# Substitutions in a nanobody designed against NAA10

The target is NAA10, the catalytic subunit of the N-terminal acetyltransferase A complex.

Target sequence: MVCIRRATVDDLLAMQACNLMCLPENYQMKYYLYHILSWPQLLYVAEDYNGRIVGYVLAKMEEESNECHGHITSLAVLRTHRKLGLATKLMTAAQAAMEQVYEAEYVSLHVRRSNRAAFNLYTETLGYKINDVEAKYYADGEDAYDMRKNLKGKQNHHHAHGHHHHHGGGCCSGDAKVVETAQAVDGKAVSK

Starting nanobody, numbered sequentially along the chain: QVQLQESGGGSVQPGGSLTLSCAASGYTSSTRILGWFRQAPGKENEGVAAILDSNGRTTYADSVKGRFTISRDNAKDTVYLRMNSLKPEDTAIYYCASFEPPRGLSRFKDYWGQGTQVTVSS

Folding the sequences together gives this model.
Amino acid sequence: MVCIRRATVDDLLAMQACNLMCLPENYQMKYYLYHILSWPQLLYVAEDYNGRIVGYVLAKMEEESNECHGHITSLAVLRTHRKLGLATKLMTAAQAAMEQVYEAEYVSLHVRRSNRAAFNLYTETLGYKINDVEAKYYADGEDAYDMRKNLKGKQNHHHAHGHHHHHGGGCCSGDAKVVETAQAVDGKAVSK
Amino acid sequence: QVQLQESGGGSVQPGGSLTLSCAASGYTSSTRILGWFRQAPGKENEGVAAILDSNGRTTYADSVKGRFTISRDNAKDTVYLRMNSLKPEDTAIYYCASFEPPRGLSRFKDYWGQGTQVTVSS
Repeated sequence: MVCIRRATVDDLLAMQACNLMCLPENYQMKYYLYHILSWPQLLYVAEDYNGRIVGYVLAKMEEESNECHGHITSLAVLRTHRKLGLATKLMTAAQAAMEQVYEAEYVSLHVRRSNRAAFNLYTETLGYKINDVEAKYYADGEDAYDMRKNLKGKQNHHHAHGHHHHHGGGCCSGDAKVVETAQAVDGKAVSK
Repeated sequence: QVQLQESGGGSVQPGGSLTLSCAASGYTSSTRILGWFRQAPGKENEGVAAILDSNGRTTYADSVKGRFTISRDNAKDTVYLRMNSLKPEDTAIYYCASFEPPRGLSRFKDYWGQGTQVTVSS
């Protein structure tokens, strides 16, 4: 039995622990604090029946973009709990909040070109499309797909989508540097 | 240059109250986390309370929830920590801090005050 819920400040250490077990891209605690204070509705955890955090999504709104959009900073599910639809549920909760609370027009993320499972999740299950390929985006030199999904009512997904989502107005200003910011939080991140 | 100056520390008996103030100057951005941290002798620095300047949202350490309140005067660059029901365990040097999130490829910019002593003893 795994429940998807909004994260609280008490979850941040467990989210970081899950991140450390799942991904080479790690973040300082103050970056988690920045996320939860700035966009508390965009952080979700998957919690098992013992209260253990087995997955999370860390997401934000772009502050310095001329466009109103969200960004998925990090998504992870422990290997023991994969293939249960948890990643889809976490992403869906964050994306719904981006649209409903912040009126985001689209959401973006980066994914390793070699990560076929994540790529298939984003394209086949979640409806993301490739926007760009960013060479040597990751610290080890691997390229990333820059991917986007529209959240507002252009009717791009009349059939599978089916729900009446809100359209958004403007966000805080800024640009797409937020992606690099998520990678650069501790100062050892790859510069691109 | 960001400058932070704490005041309001002192000695109180258990169950007493104090309010700390942190005067801030030199900010060029409203996107920052303002916080109170404390360090007891021989212990690591720990977070007590934080507030995000841009929206006023707050968070607290479990050990102080319900007893301490962080607040900010929007018209003056001053952050407060109201401390009620003080315990001997709250004895520490209390520091005001400001953290500016990364812009582009930079790190967080951390600014710290000099600290103010709070002593709770019978």

Nothing here is measured; all structures and effects on binding are computed predictions.

## N55→S and G104→F

Binder N55, in CDR2, hydrogen-bonds to the backbone of target L37, while G104 in CDR3 has no stable partner. With N55→S and G104→F, the binder is predicted to hold the target less firmly. The variant cannot be placed reliably. Serine may be too short to reach the backbone, but neither substitution is isolated.

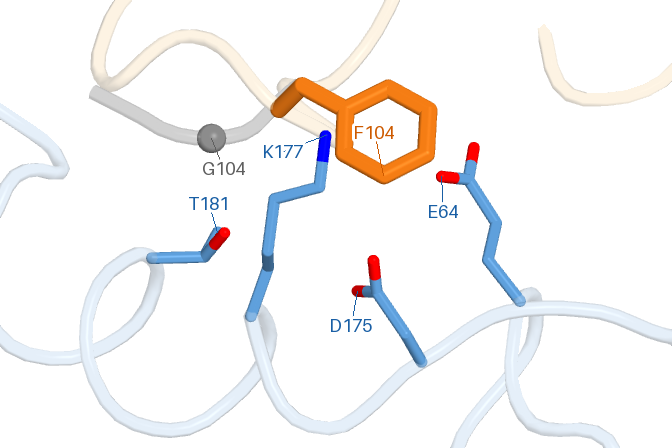
G104→F is overlaid on the earlier pose, with the old residue gray, the new one orange, and target E64, D175, K177 and T181 blue. Here and below, any dashes link polar atoms that lie close in one sampled model; the description keeps to bonds found in a majority of the models.

## R57→L and T59→M

In CDR2, R57 hydrogen-bonds to the backbone of target L37 and S38 and lies against L37 and P40; binder T59 also meets L37. The substitutions are R57→L and T59→M, and the predicted outcome for binding is a decline. The new contacts are uncertain, but a leucine side chain cannot replace arginine's hydrogen bonds, a plausible cost.

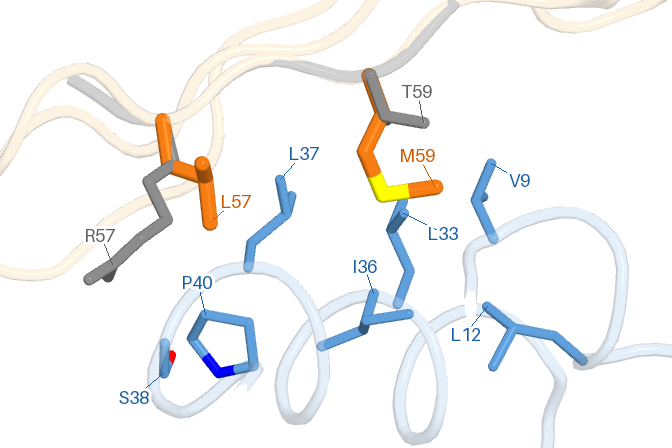
R57→L and T59→M are overlaid on the earlier pose beside target V9, L37, S38 and P40.

## F108→Y

F108 in CDR3 rests against target K30, Y31 and Y34. Introducing F108→Y decreases the binder's predicted affinity. No dependable binding geometry emerges. Since the only addition is a hydroxyl, the ring's position may offer that group too little room or no polar partner.

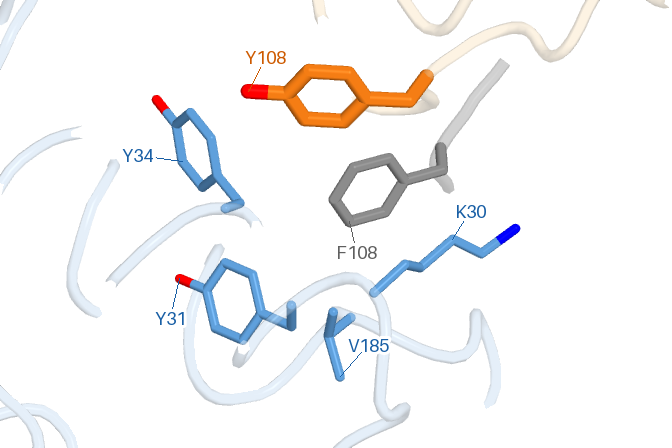
F108→Y is shown on the earlier pose with target K30, Y31 and Y34.

## G104→S and D110→T

In CDR3, D110 forms a salt bridge with target K30, and G104 makes no lasting contact. With G104→S and D110→T, the modelled hold on the target weakens. The variant's placement is unresolved. Losing the negative charge opposite the lysine is a likely cause, although the serine may contribute.

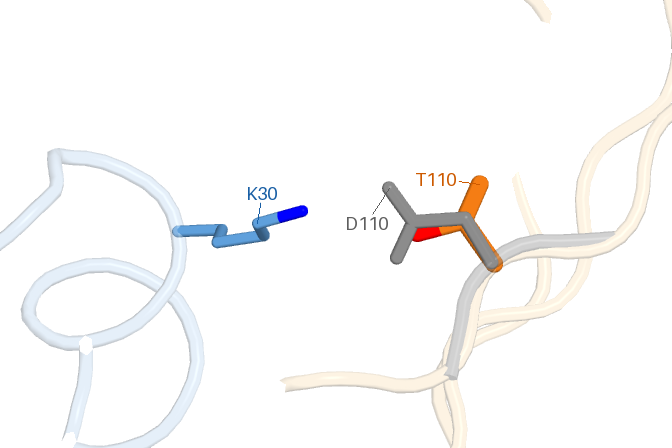
D110→T is shown on the earlier pose beside target K30.

## G104→Y and R107→N

Binder G104 has no steady partner, and binder R107 only grazes target G187. CDR3 receives G104→Y and R107→N, and the computed result is a decline in binding. The variant has no clear docking position, and lost contacts do not explain the result. An altered loop shape is one possibility.

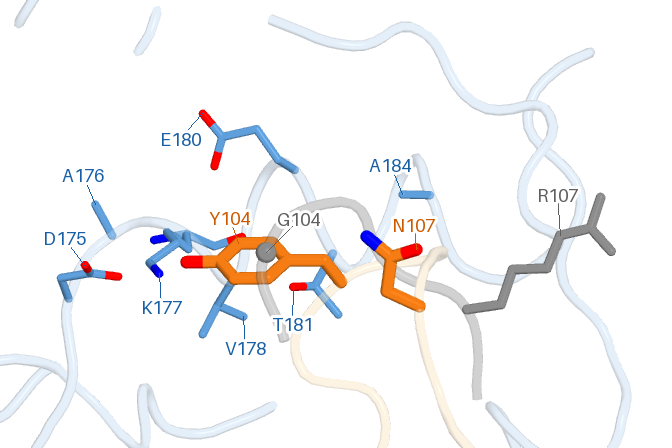
G104→Y and R107→N are overlaid on the earlier pose near target D175, K177, E180 and T181.

## G104→F and F108→R

This variant replaces the uninvolved binder G104 along with F108, whose ring meets target K30, Y31 and Y34. Introducing G104→F and F108→R leaves predicted affinity about unchanged, so the starting design remains the incumbent.

Binder F104 finds no stable partner, and R108 only brushes target K30. The pose shifts, however, bringing binder A50, A61 and P102 against target L37, D10 and Y34, respectively. These gains may offset the lost ring.

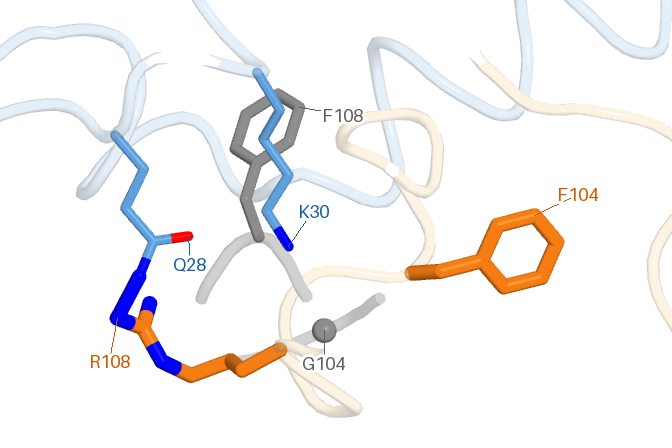
F108→R and G104→F appear with target Q28 and K30, the old binder overlaid on the new pose.

## L52→E and T59→Q

In CDR2, L52 sits against target L37 and S38, and T59 also touches that leucine. With L52→E and T59→Q, the binder is expected to grip the target less firmly. Its contacts cannot be assigned with confidence. A charged glutamate probably suits the nonpolar side chain of target L37 poorly, though the glutamine may share the cost.

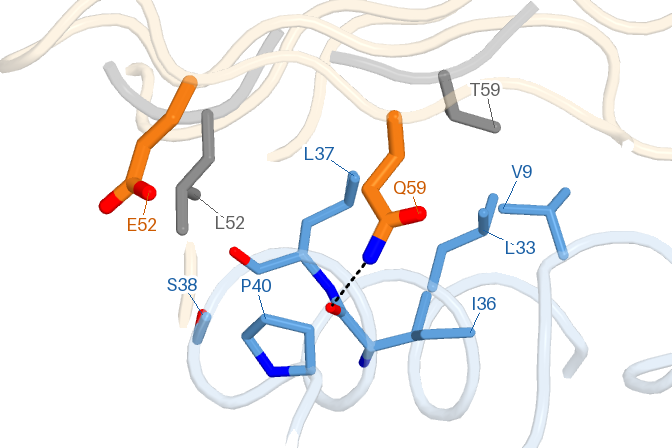
T59→Q and L52→E appear with target V9, L33, I36, L37 and S38.

## I33→T and F108→K

I33 in CDR1 contacts target L33, Y34 and L37, while binder F108 contacts target K30, Y31 and Y34. The changes are I33→T and F108→K, and predicted binding declines. No reliable pose is found. Both substitutions make the surface facing target Y34 more polar, which may weaken hydrophobic packing.

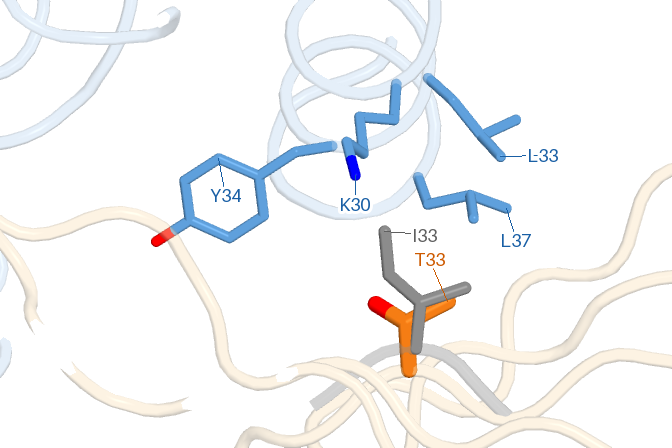
I33→T is shown on the earlier pose with target K30, L33, Y34 and L37.

## N55→R and R57→K

Binder N55 and R57 both hydrogen-bond to the backbone of target L37, and R57 also bonds to that of target S38. Introducing N55→R and R57→K lowers computed affinity. The bound arrangement is uncertain. Both new side chains can donate hydrogen bonds, so reach and geometry may matter more than simply having a donor.

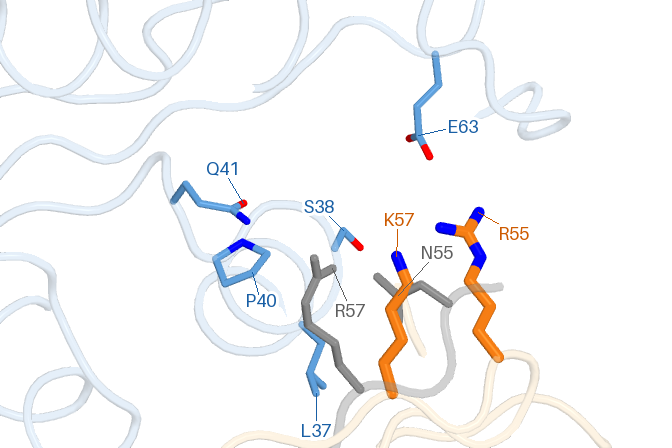
R57→K and N55→R appear with target L37, S38, P40, Q41 and E63.

## A50→Y and R107→V

A50 in CDR2 scarcely reaches target L33 and L37, and R107 in CDR3 has only a glancing contact with target G187. With A50→Y and R107→V, the binder is predicted to hold the target more firmly, and this variant becomes the incumbent.

In a shifted pose, binder Y50 lies against target L33, while binder V107 has no consistent contact. The larger ring plausibly fills space that alanine leaves open, but the gain cannot be assigned to either substitution alone.

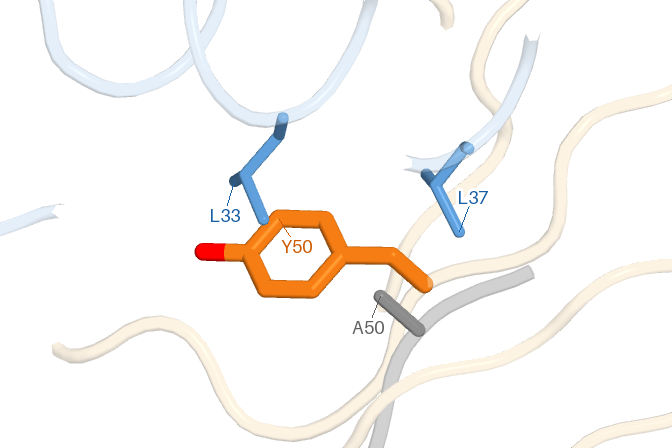
A50→Y appears beside target L33 and L37.

## F99→T and V107→R

In the incumbent's CDR3, F99 leans on target K30, and V107 has no regular partner. The substitutions are F99→T and the reversion V107→R, and the predicted outcome is a large decline in binding. The variant's position is poorly defined. Threonine probably cannot cover the lysine's hydrocarbon stem as a ring does, and restoring arginine may also undo part of the preceding gain.

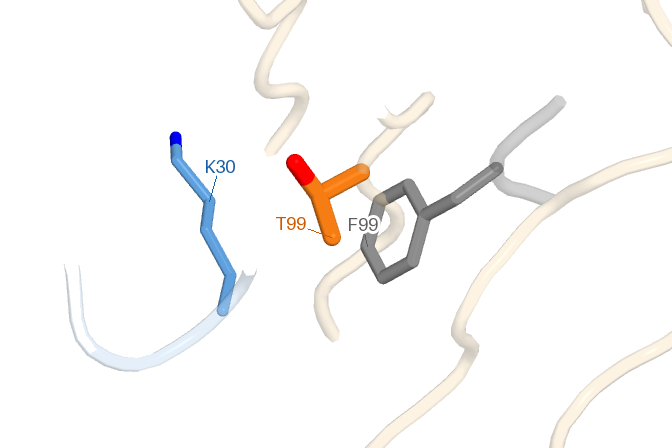
F99→T appears beside target K30.

## Y50→A and N55→R

Binder Y50 contacts target L33, and binder N55 hydrogen-bonds to the backbone of target L37. Introducing Y50→A and N55→R sharply decreases predicted affinity. No trustworthy pose results. Removing the ring and disturbing the hydrogen bond could both matter; N55→R features in an earlier decline too, but is never tested alone.

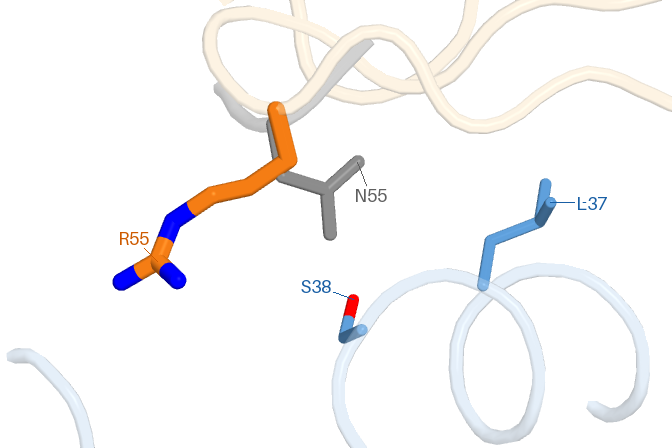
N55→R is overlaid on the earlier pose near target L37 and S38.

## T59→L

In the incumbent's pose, T59 of CDR2 only skims target V9. With T59→L, the modelled hold on the target is firmer, and the substitution is carried forward.

The pose adjusts, and binder L59 nestles against target V9 and L37. The gain belongs to this single substitution, probably because a longer, nonpolar side chain spans these hydrophobic residues. Methionine and glutamine at this position come only with other substitutions on the starting design, so their own effects remain unknown.

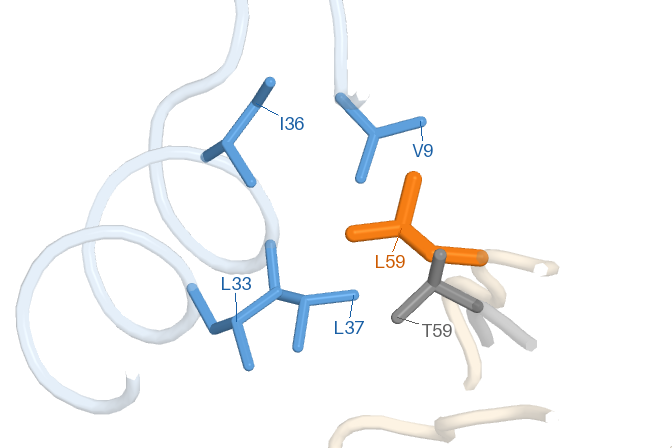
T59→L appears among target V9, L33, I36 and L37.

## F108→Q

Binder F108 still rests on target K30, Y31 and Y34. The change is F108→Q, and the computed outcome for binding is a decline, leaving the incumbent in place.

Binder Q108 makes a backbone hydrogen bond with target K30. As the pose moves, binder Y50, L52 and L59 gain contacts with target V9, Y34 and I36, respectively. These apparently fail to repay the lost aromatic packing.

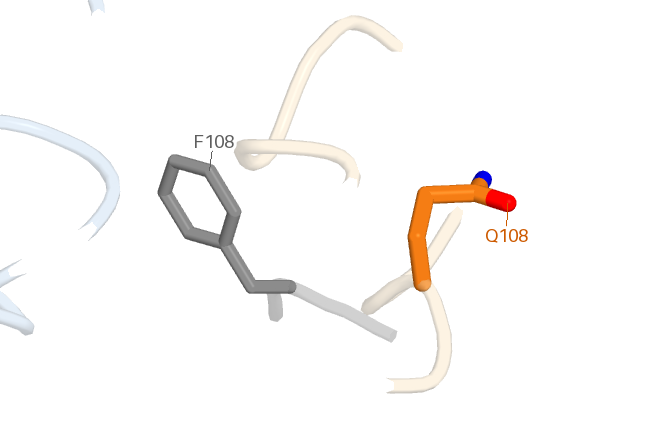
F108→Q is shown with the old binder overlaid on the new pose and no target residue near enough to draw.

## P101→R and F108→N

In CDR3, P101 touches target Y34, and F108 touches target K30, Y31 and Y34. Introducing P101→R and F108→N increases predicted affinity, and both are kept.

Binder R101 lies against target Y34, hydrogen-bonds to it, and forms salt bridges with target E63 and E64. Binder N108 makes a backbone hydrogen bond with target K30. The pose shifts, adding contacts from binder L52 to target Y34 and binder L59 to target I36, plus a hydrogen bond from binder R57 to the backbone of target S38. Since N108 behaves much like the unfavorable Q108, arginine's pairing with the acidic loop is the likelier source of the gain, although no variant isolates it.

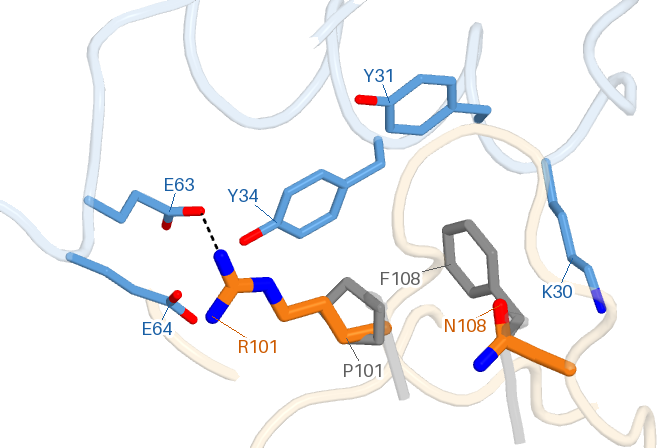
P101→R and F108→N appear with target K30, Y31, Y34, E63 and E64.

## A50→Y, T59→L, P101→R, R107→V and F108→N together

The best design overall carries these five substitutions. It is predicted to bind far better than the start, with a confidently modelled interface.

Final sequence: QVQLQESGGGSVQPGGSLTLSCAASGYTSSTRILGWFRQAPGKENEGVAYILDSNGRTLYADSVKGRFTISRDNAKDTVYLRMNSLKPEDTAIYYCASFERPRGLSVNKDYWGQGTQVTVSS

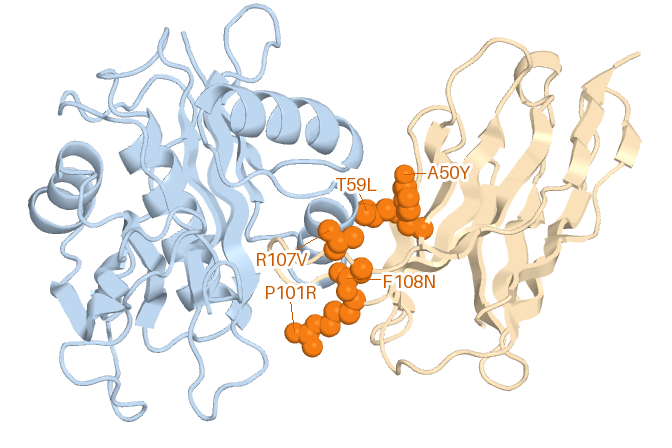
The whole final complex shows the target in pale blue, the binder in pale orange, and side chains that differ from the start as orange spheres.

The predictions favor a binder that covers the target's helical patch of V9, L33, Y34, I36 and L37 with hydrophobic or aromatic side chains, here binder I33, Y50, L52 and L59. At the patch's edge, they favor hydrogen-bond donors with the reach of binder N55 and R57, directed at the target backbone around L37 and S38.

In CDR3, they favor complementary charges: R101 toward target E63 and E64, R103 toward target E64, and D110 toward target K30. Binder F99, P102 and L105 add nonpolar contact along the target's E25 to Y34 stretch.

Mostly on the evidence of paired substitutions, the predictions disfavor polar replacements at binder 33, 52 and 99, changed donors at 55 and 57, and loss of the charge at 110. Tyrosine or glutamine alone at binder 108 lowers predicted affinity, and phenylalanine there is given up without cost only alongside another substitution and new contacts elsewhere.